Target, a cellulose binding domain-containing protein from Micromonosporaceae (possibly a single domain of it): MVDQWAGLSPAAGCTASYRVPGQWQGGFQGEVTVRDSGTAPVSGWSVRFAFADGQRISQPWNARLTQSGAEVTAGSTGWNGALTPGARAAFGFLASTSGGTTTGPVSCTAT

Starting binder, a 117-residue nanobody: QVQLQESGGGLVQAGGSLRLSCAASGSISSIILEGWYRQAPGKQRELVAVIFDDNAHYADSVKGRFTISRDNAKNTVYLQMDSLRPEDTAVYYCNALVEYYGAEYYWGQGTQVTVSS

Folding the sequences together gives this model.
């Protein structure tokens, strides 16, 4: 009898959290931690957020990152996309800013 | 793994100078950036200086007084601290961002800098 098994499926998912390890006049370091938040492995992840204060990323690492206007999209690389439930990866960047260092909501999409 | 060892802290009069050293050992080819942070009693740890690909950046409170530099032959990062003030009193930590299987920060144990008025 596999009633509970039949009603439960592994679910892939990820969450992302943002922090600013350091800042200076006109610039800062950003860091995003990605976590497999589901019950199934993920093979890749994509993080999306927007800046509100004219921030411009100059040097990313550990992600395939693009910025269009205020919008930032950061995808996993070939080596950090595979995560088991609870596992983490991180990417970061240096950025310029004319104001603050905060972002809008940070979303994560698993693949 | 990377191990970081700070040295050079101590007691100094206001207006004086100190040079902190941070020697790195282990998987040092995986280091992608290095920096100095400090923590005064009752305060959060704050950035002092960071060096990435030979580009240095400084917190506003130390810009013009402190200089971060790297000696690749010795695998050592220095923080030259000039024109020291009592508010620079803190434990100074070096750190490195190391990429070997995911990016992680490694921290030294810290070195005390005390600036007397």
């Amino acid at each position: 009898m596999v009633d509970q098994w039949a009603g439960l499926s592994p679910a892939a998912g990820c969450t992302a959290s943002y922090r600013v390890p350091g800042q200076w006049q006109g610039g800062f370091q950003g860091e995003v931690t990605v976590r497999d938040s589901g019950t199934a492995p993920v093979s890749g992840w994509s993080v999306r957020f927007a800046f509100a204060d004219g921030q411009r990323i100059s040097q990313p690492w550990n992600a395939r990152l693009t910025q269009s206007g205020a919008e930032v999209t950061a995808g996993s690389t070939g080596w950090n996309g595979a995560l088991t439930p609870g596992a983490r990866a991180a990417f970061g960047f240096l950025a310029s800013t004319s104001g603050g260092t905060t972002t809008g909501p940070v979303s994560c999409t698993a693949t | 793994q990377v191990q970081l060892q700070e040295s050079g802290g101590g007691l100094v009069q206001a207006g004086g100078s100190l040079r902190l050293s941070c020697a790195a050992s282990g998987s040092i080819s995986s280091i992608i950036l290095e920096g100095w942070y400090r923590q005064a009693p009752g305060k959060q740890r704050e950035l002092v200086a960071v060096i990435f690909d030979d580009n240095a950046h400084y917190a506003d409170s130390v810009k013009g007084r402190f200089t971060i530099s790297r000696d690749n032959a010795k695998n050592t990062v220095y923080l030259q601290m000039d024109s020291l003030r009592p508010e620079d009193t803190a434990v100074y930590y070096c750190n490195a961002l190391v990429e070997y299987y995911g990016a992680e920060y490694y921290w030294g144990q810290g070195t005390q800098v005390t600036v007397s008025s």

The site on the target combines strand residues Gln29, Glu31, Gln59, Trp61 and Leu94 with loop residues Pro21 through Gln25, Asn62 and Trp79. At the start, binder residues Ile32 and Leu33 in CDR1 and Leu97 in CDR3 lie against the target's Trp61. From CDR2, Val50 and His57 meet the target's Trp24, and Phe52 meets its Gln59 and Leu94. In the framework, Leu47 rests on the target's Gly22 and Trp24, and Tyr37 hydrogen-bonds to its Gln29.

Numbering runs sequentially along each chain and follows no antibody scheme. All structures and outcomes here are computed predictions about the interface, not measurements. Each mutant carries one binder replacement and is compared with the running best, initially the starting design.

L33A pushes predicted binding downward. Leu33 lies against the target's Trp61, whereas the alanine mutant cannot be placed reliably on the target. A lone methyl group probably offers too little nonpolar surface to the indole ring.

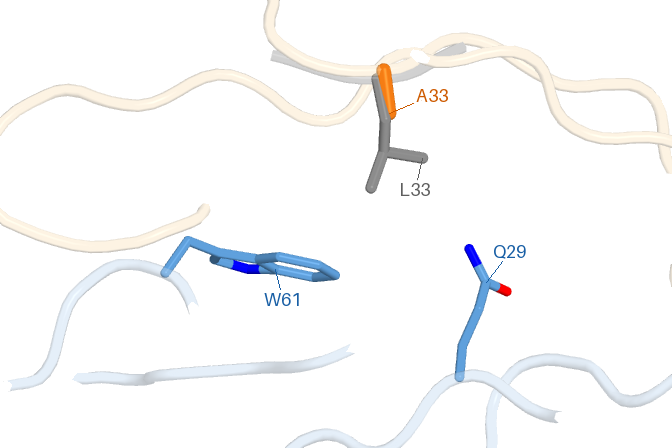
L33A near the target's Gln29 and Trp61, with the old side chain gray, the new one orange and target residues blue. These views use one predicted model apiece and draw its polar contacts as dashes; the text follows the consensus of the predictions, so the two can differ.

With E99D in place, the binder plausibly binds the target about as well. Neither acid keeps a consistent target contact at this CDR3 position, so shortening the side chain while retaining its charge seems to matter little. Glu99 stays.

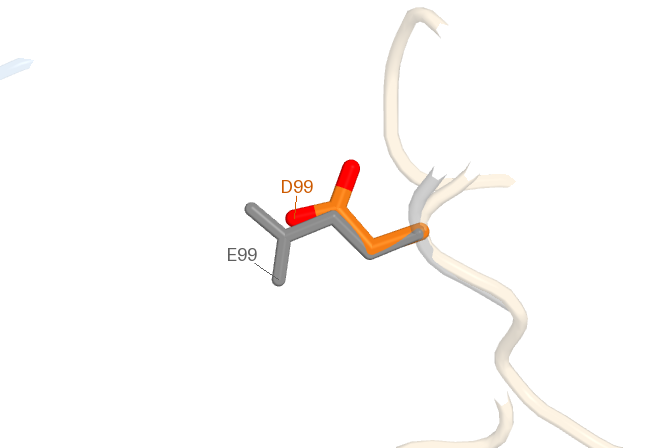
E99D, with no target residue close enough to be drawn.

Think of A103Q as a neutral replacement for predicted binding. Ala103 in CDR3 only grazes the target's Asn62, while the longer glutamine reaches its Ala90. The new contact brings no clear benefit, and alanine stays.

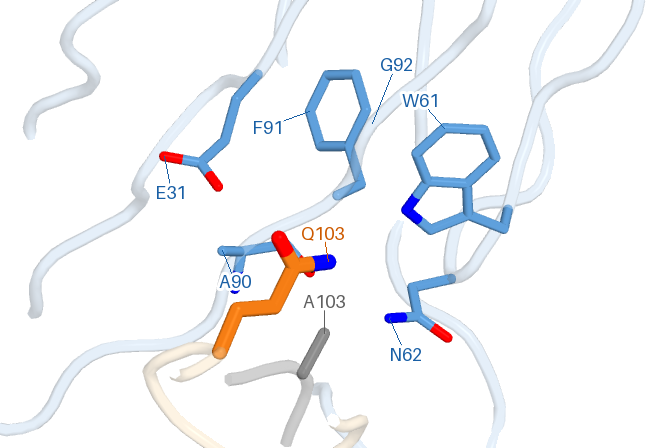
A103Q among target residues including Trp61, Asn62 and Ala90.

According to the structural model, H57L decreases binding. His57 sits against the target's Trp24, and with leucine the binding pose becomes uncertain. Leucine is neither flat nor polar, and either property of histidine could matter here.

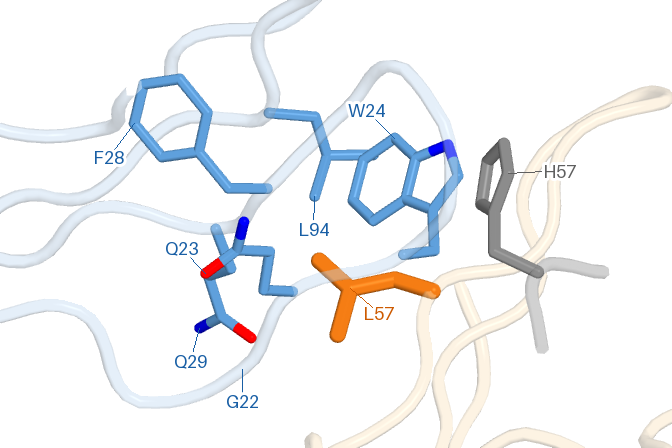
H57L near target residues including Gln23, Trp24 and Leu94.

The predicted effect of H57F is detrimental. Phenylalanine keeps a flat ring to offer the target's Trp24, yet it too yields no dependable pose. Aromatic character alone is therefore insufficient, and histidine's smaller size or ring nitrogens may be what suits this spot.

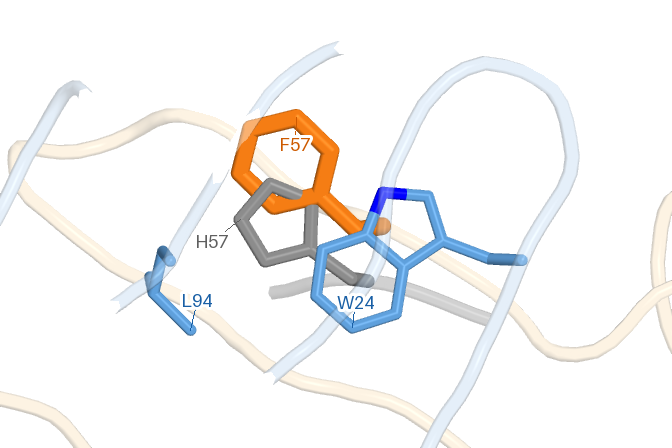
H57F beside the target's Trp24 and Leu94.

Versus the running best, the G102N mutant is probably an equally good binder. Gly102 in CDR3 just brushes the target's Trp79. Asparagine settles against that ring, and the binder's Tyr101 joins it, but the added contacts bring no clear gain and glycine stays.

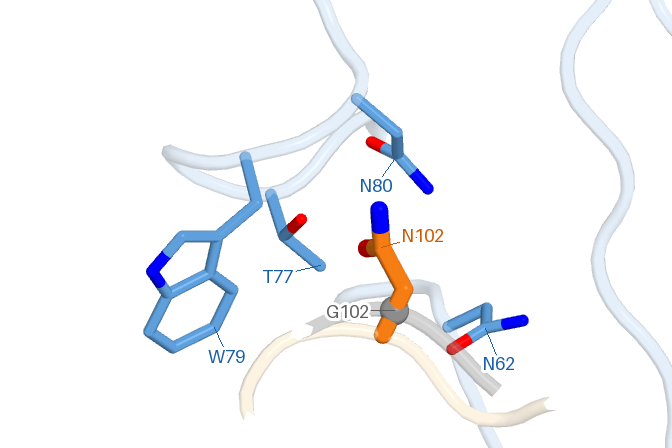
G102N near the target's Asn62, Thr77, Trp79 and Asn80.

V50E lowers predicted binding. Val50 presents a small hydrophobic surface to the target's Trp24, and the glutamate mutant finds no convincing pose. Burying a carboxylate against an indole face would cost it water without supplying a partner for its charge.

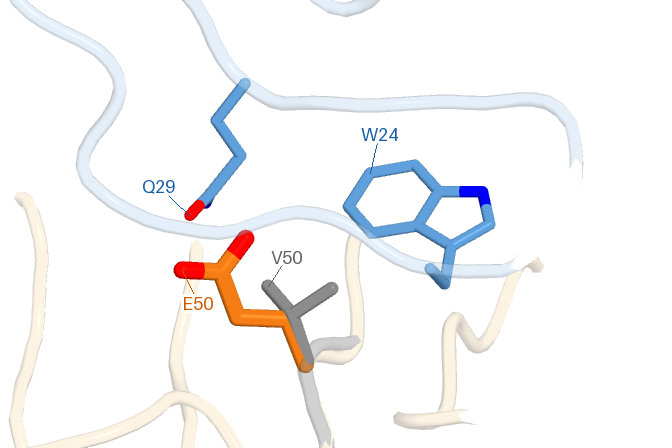
V50E near the target's Trp24 and Gln29.

With I32L, the binder is expected to hold the target about as well. Ile32 touches the target's Trp61, whereas its isomer leucine makes no lasting contact. That contact appears dispensable, but the replacement gains nothing and isoleucine stays.

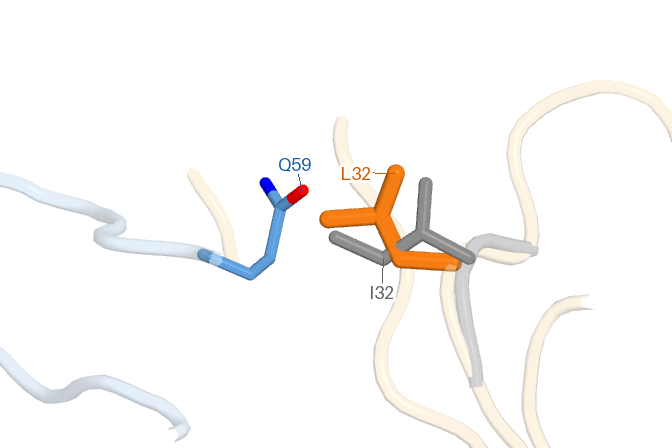
I32L beside the target's Gln59.

E99Y is a downgrade to predicted binding. Glu99 has no regular partner on the target, yet a bulky aromatic ring in its place leaves the pose in doubt. The contacts do not explain this result.

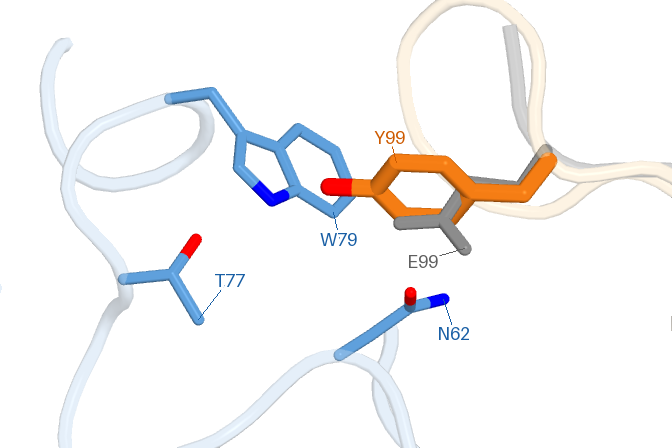
E99Y near the target's Asn62, Thr77 and Trp79.

In the model, E99T decreases binding. Again no target contact of Glu99 is at stake, and again the pose is unreliable. Threonine is small, so bulk cannot account for both losses at this position; an effect on the shape of CDR3 is one possibility.

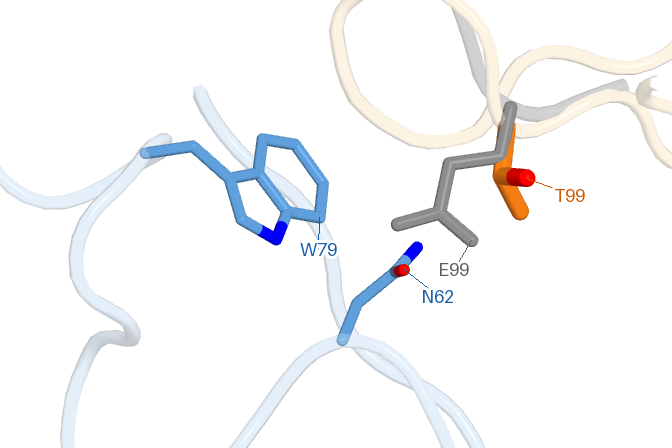
E99T near the target's Asn62 and Trp79.

The computed effect of E99Q is favorable, and this mutant becomes the running best. Gln99 has no more of a steady target contact than glutamate does, and the binder's Phe52 loses its contact with the target's Gln59, so contacts do not explain the gain. Charge removal alone is not enough, since tyrosine and threonine are also neutral. Losing the charge while keeping glutamate's shape may suit the loop.

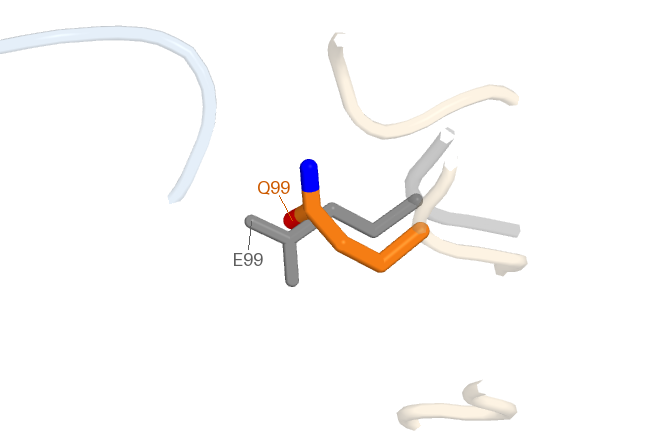
E99Q, with no target residue near enough to appear.

Against the new running best, Y101A is predicted to be a much weaker binder. Tyr101 in CDR3 now rests on the target's Trp79, and trimming it to alanine leaves no trustworthy pose. The broad contact between the two aromatic side chains likely helps anchor the loop.

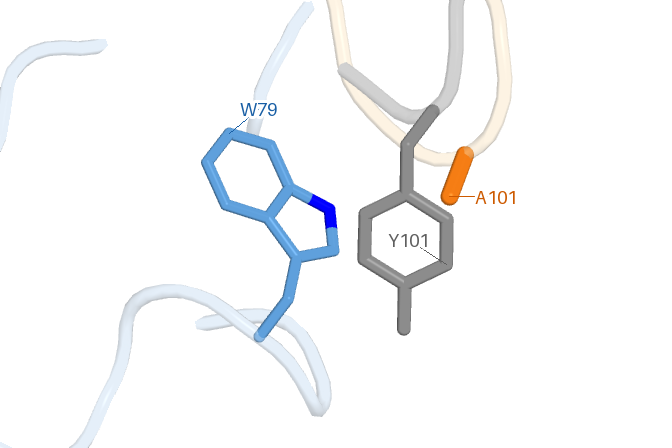
Y101A beside the target's Trp79.

V50W pushes predicted binding sharply downward. Valine fits against the target's Trp24, but the tryptophan mutant cannot be positioned with confidence, perhaps for lack of room. Together with the glutamate result, this suggests a position that needs to be both compact and nonpolar.

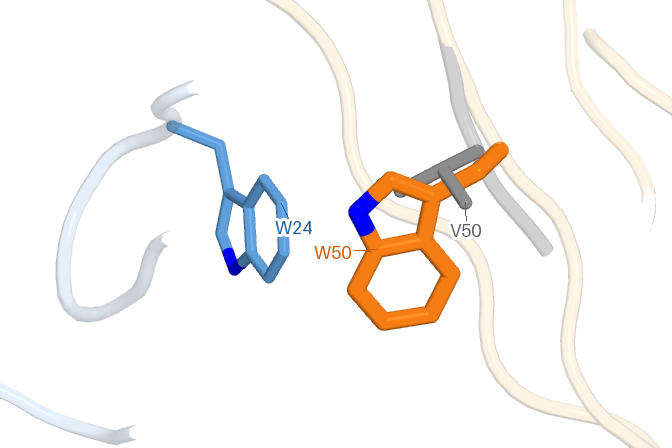
V50W beside the target's Trp24.

With L33R in place, the binder plausibly binds far worse. In the running best, Leu33 only lightly touches the target's Gln29, Trp61 and Leu94, and arginine leaves the pose unresolved. Although arginine can stack on tryptophan, its charge is probably hard to accommodate in this largely nonpolar patch.

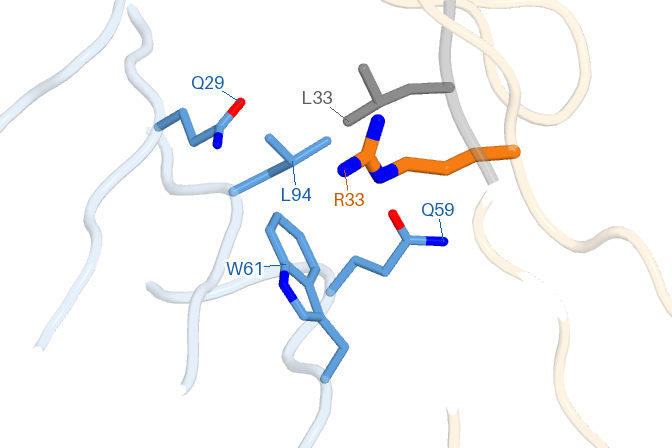
L33R among the target's Gln29, Gln59, Trp61 and Leu94.

Think of F52Y as a step down in predicted binding. Phe52 now contacts the target's Trp24 and Leu94. Tyrosine keeps Leu94 and both touches and hydrogen-bonds to the target's Gln59, but gives up Trp24. The new hydrogen bond apparently fails to repay the lost aromatic contact.

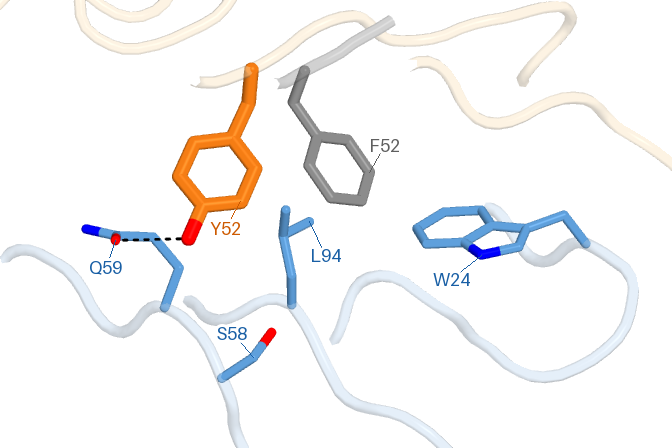
F52Y among the target's Trp24, Ser58, Gln59 and Leu94.

According to the structural model, L33F increases binding, and it joins E99Q in the running best. Where leucine only skims the target's Gln29, Trp61 and Leu94, phenylalanine sits firmly against all three. Its larger, uncharged ring seems to fill space that leucine leaves open.

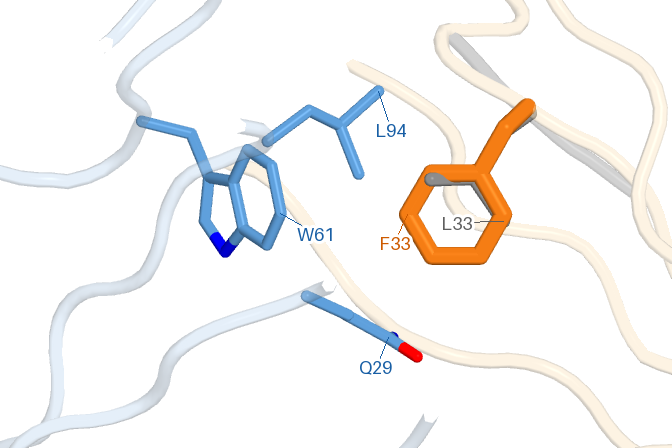
L33F among the target's Gln29, Trp61 and Leu94.

The predicted effect of F33V is strongly detrimental. Removing the ring that spans the target's Gln29, Trp61 and Leu94 leaves no credible pose. As with alanine, being nonpolar is not enough, and the side chain probably needs reach and surface area too. Phe33 stays.

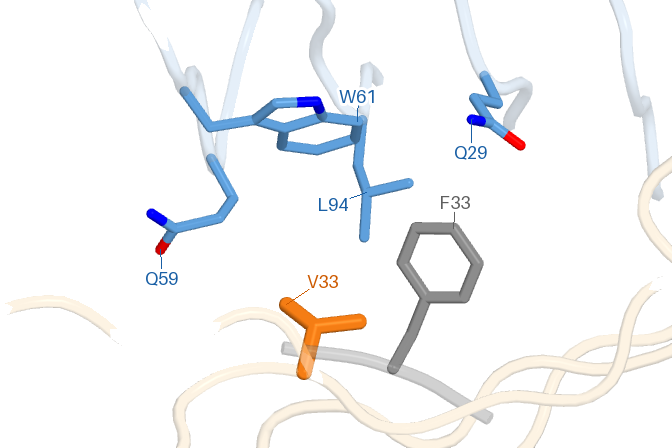
F33V among the target's Gln29, Gln59, Trp61 and Leu94.

Versus the running best, the G102R mutant is probably the stronger binder, and it is carried forward. Glycine makes only glancing contact with the target's Asn62 and Trp79, while arginine lies against Trp79. The gain comes despite the loss of a hydrogen bond that the binder's His57 has by now formed with the target's Trp24. Asparagine also reaches Trp79 without benefit, albeit in an earlier background, so arginine's length or a cation–π interaction may make the difference.

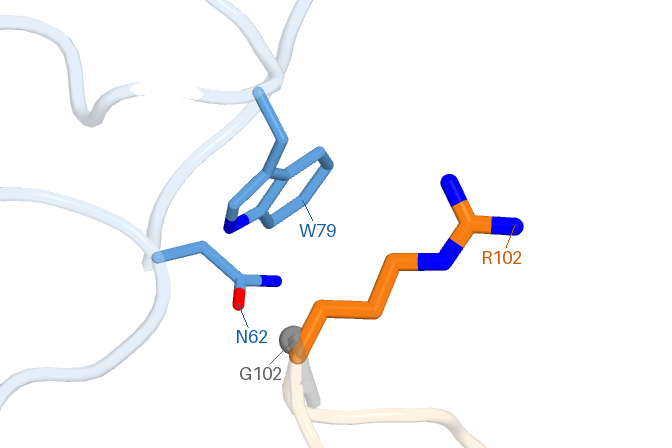
G102R near the target's Asn62 and Trp79.

The best design overall is L33F+E99Q+G102R, which has a confidently modelled interface and is predicted to bind far better than the start: QVQLQESGGGLVQAGGSLRLSCAASGSISSIIFEGWYRQAPGKQRELVAVIFDDNAHYADSVKGRFTISRDNAKNTVYLQMDSLRPEDTAVYYCNALVQYYRAEYYWGQGTQVTVSS

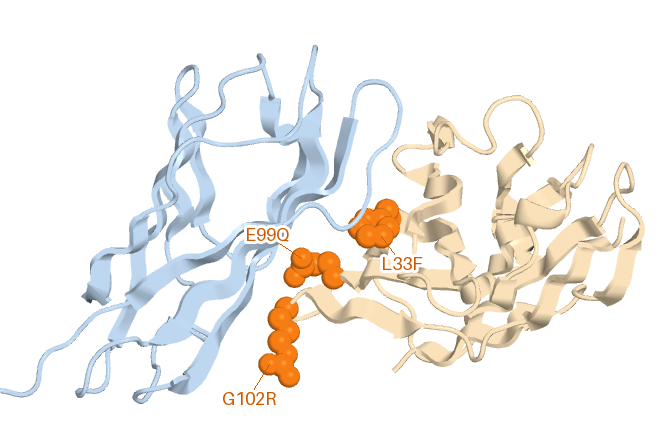
The whole final complex, with the target pale blue, the binder pale orange and the side chains that differ from the start as orange spheres.

The predictions favor a binder that covers three target tryptophans. At Trp61, binder position 33 does best with phenylalanine, which also reaches the target's Gln29 and Leu94. Binder residues Ile32, Leu97, Ala103 and Tyr105 surround the same tryptophan. At the target's Trp24, the preference is for compact, nonpolar Val50, the unmodified phenyl ring of Phe52 and the small polar ring of His57, with Leu47 alongside. At the target's Trp79, it is for aromatic Tyr101 paired with long, cationic Arg102. Glutamine is favored at binder position 99, though it has no steady target contact.

The final model also has hydrogen bonds from the binder's Tyr37 and Tyr105 to the target's Gln29, from its Lys63 to the target's Gln25, and from its Ala103 backbone to the target's Asn62, none of them tested in isolation.

The predictions argue against small or positively charged side chains at binder position 33, acidic or bulky ones at 50, tyrosine at 52, leucine or phenylalanine at 57, tyrosine or threonine at 99, and removing the ring at 101. They reward a close fit to the three tryptophans more reliably than an extra contact or hydrogen bond.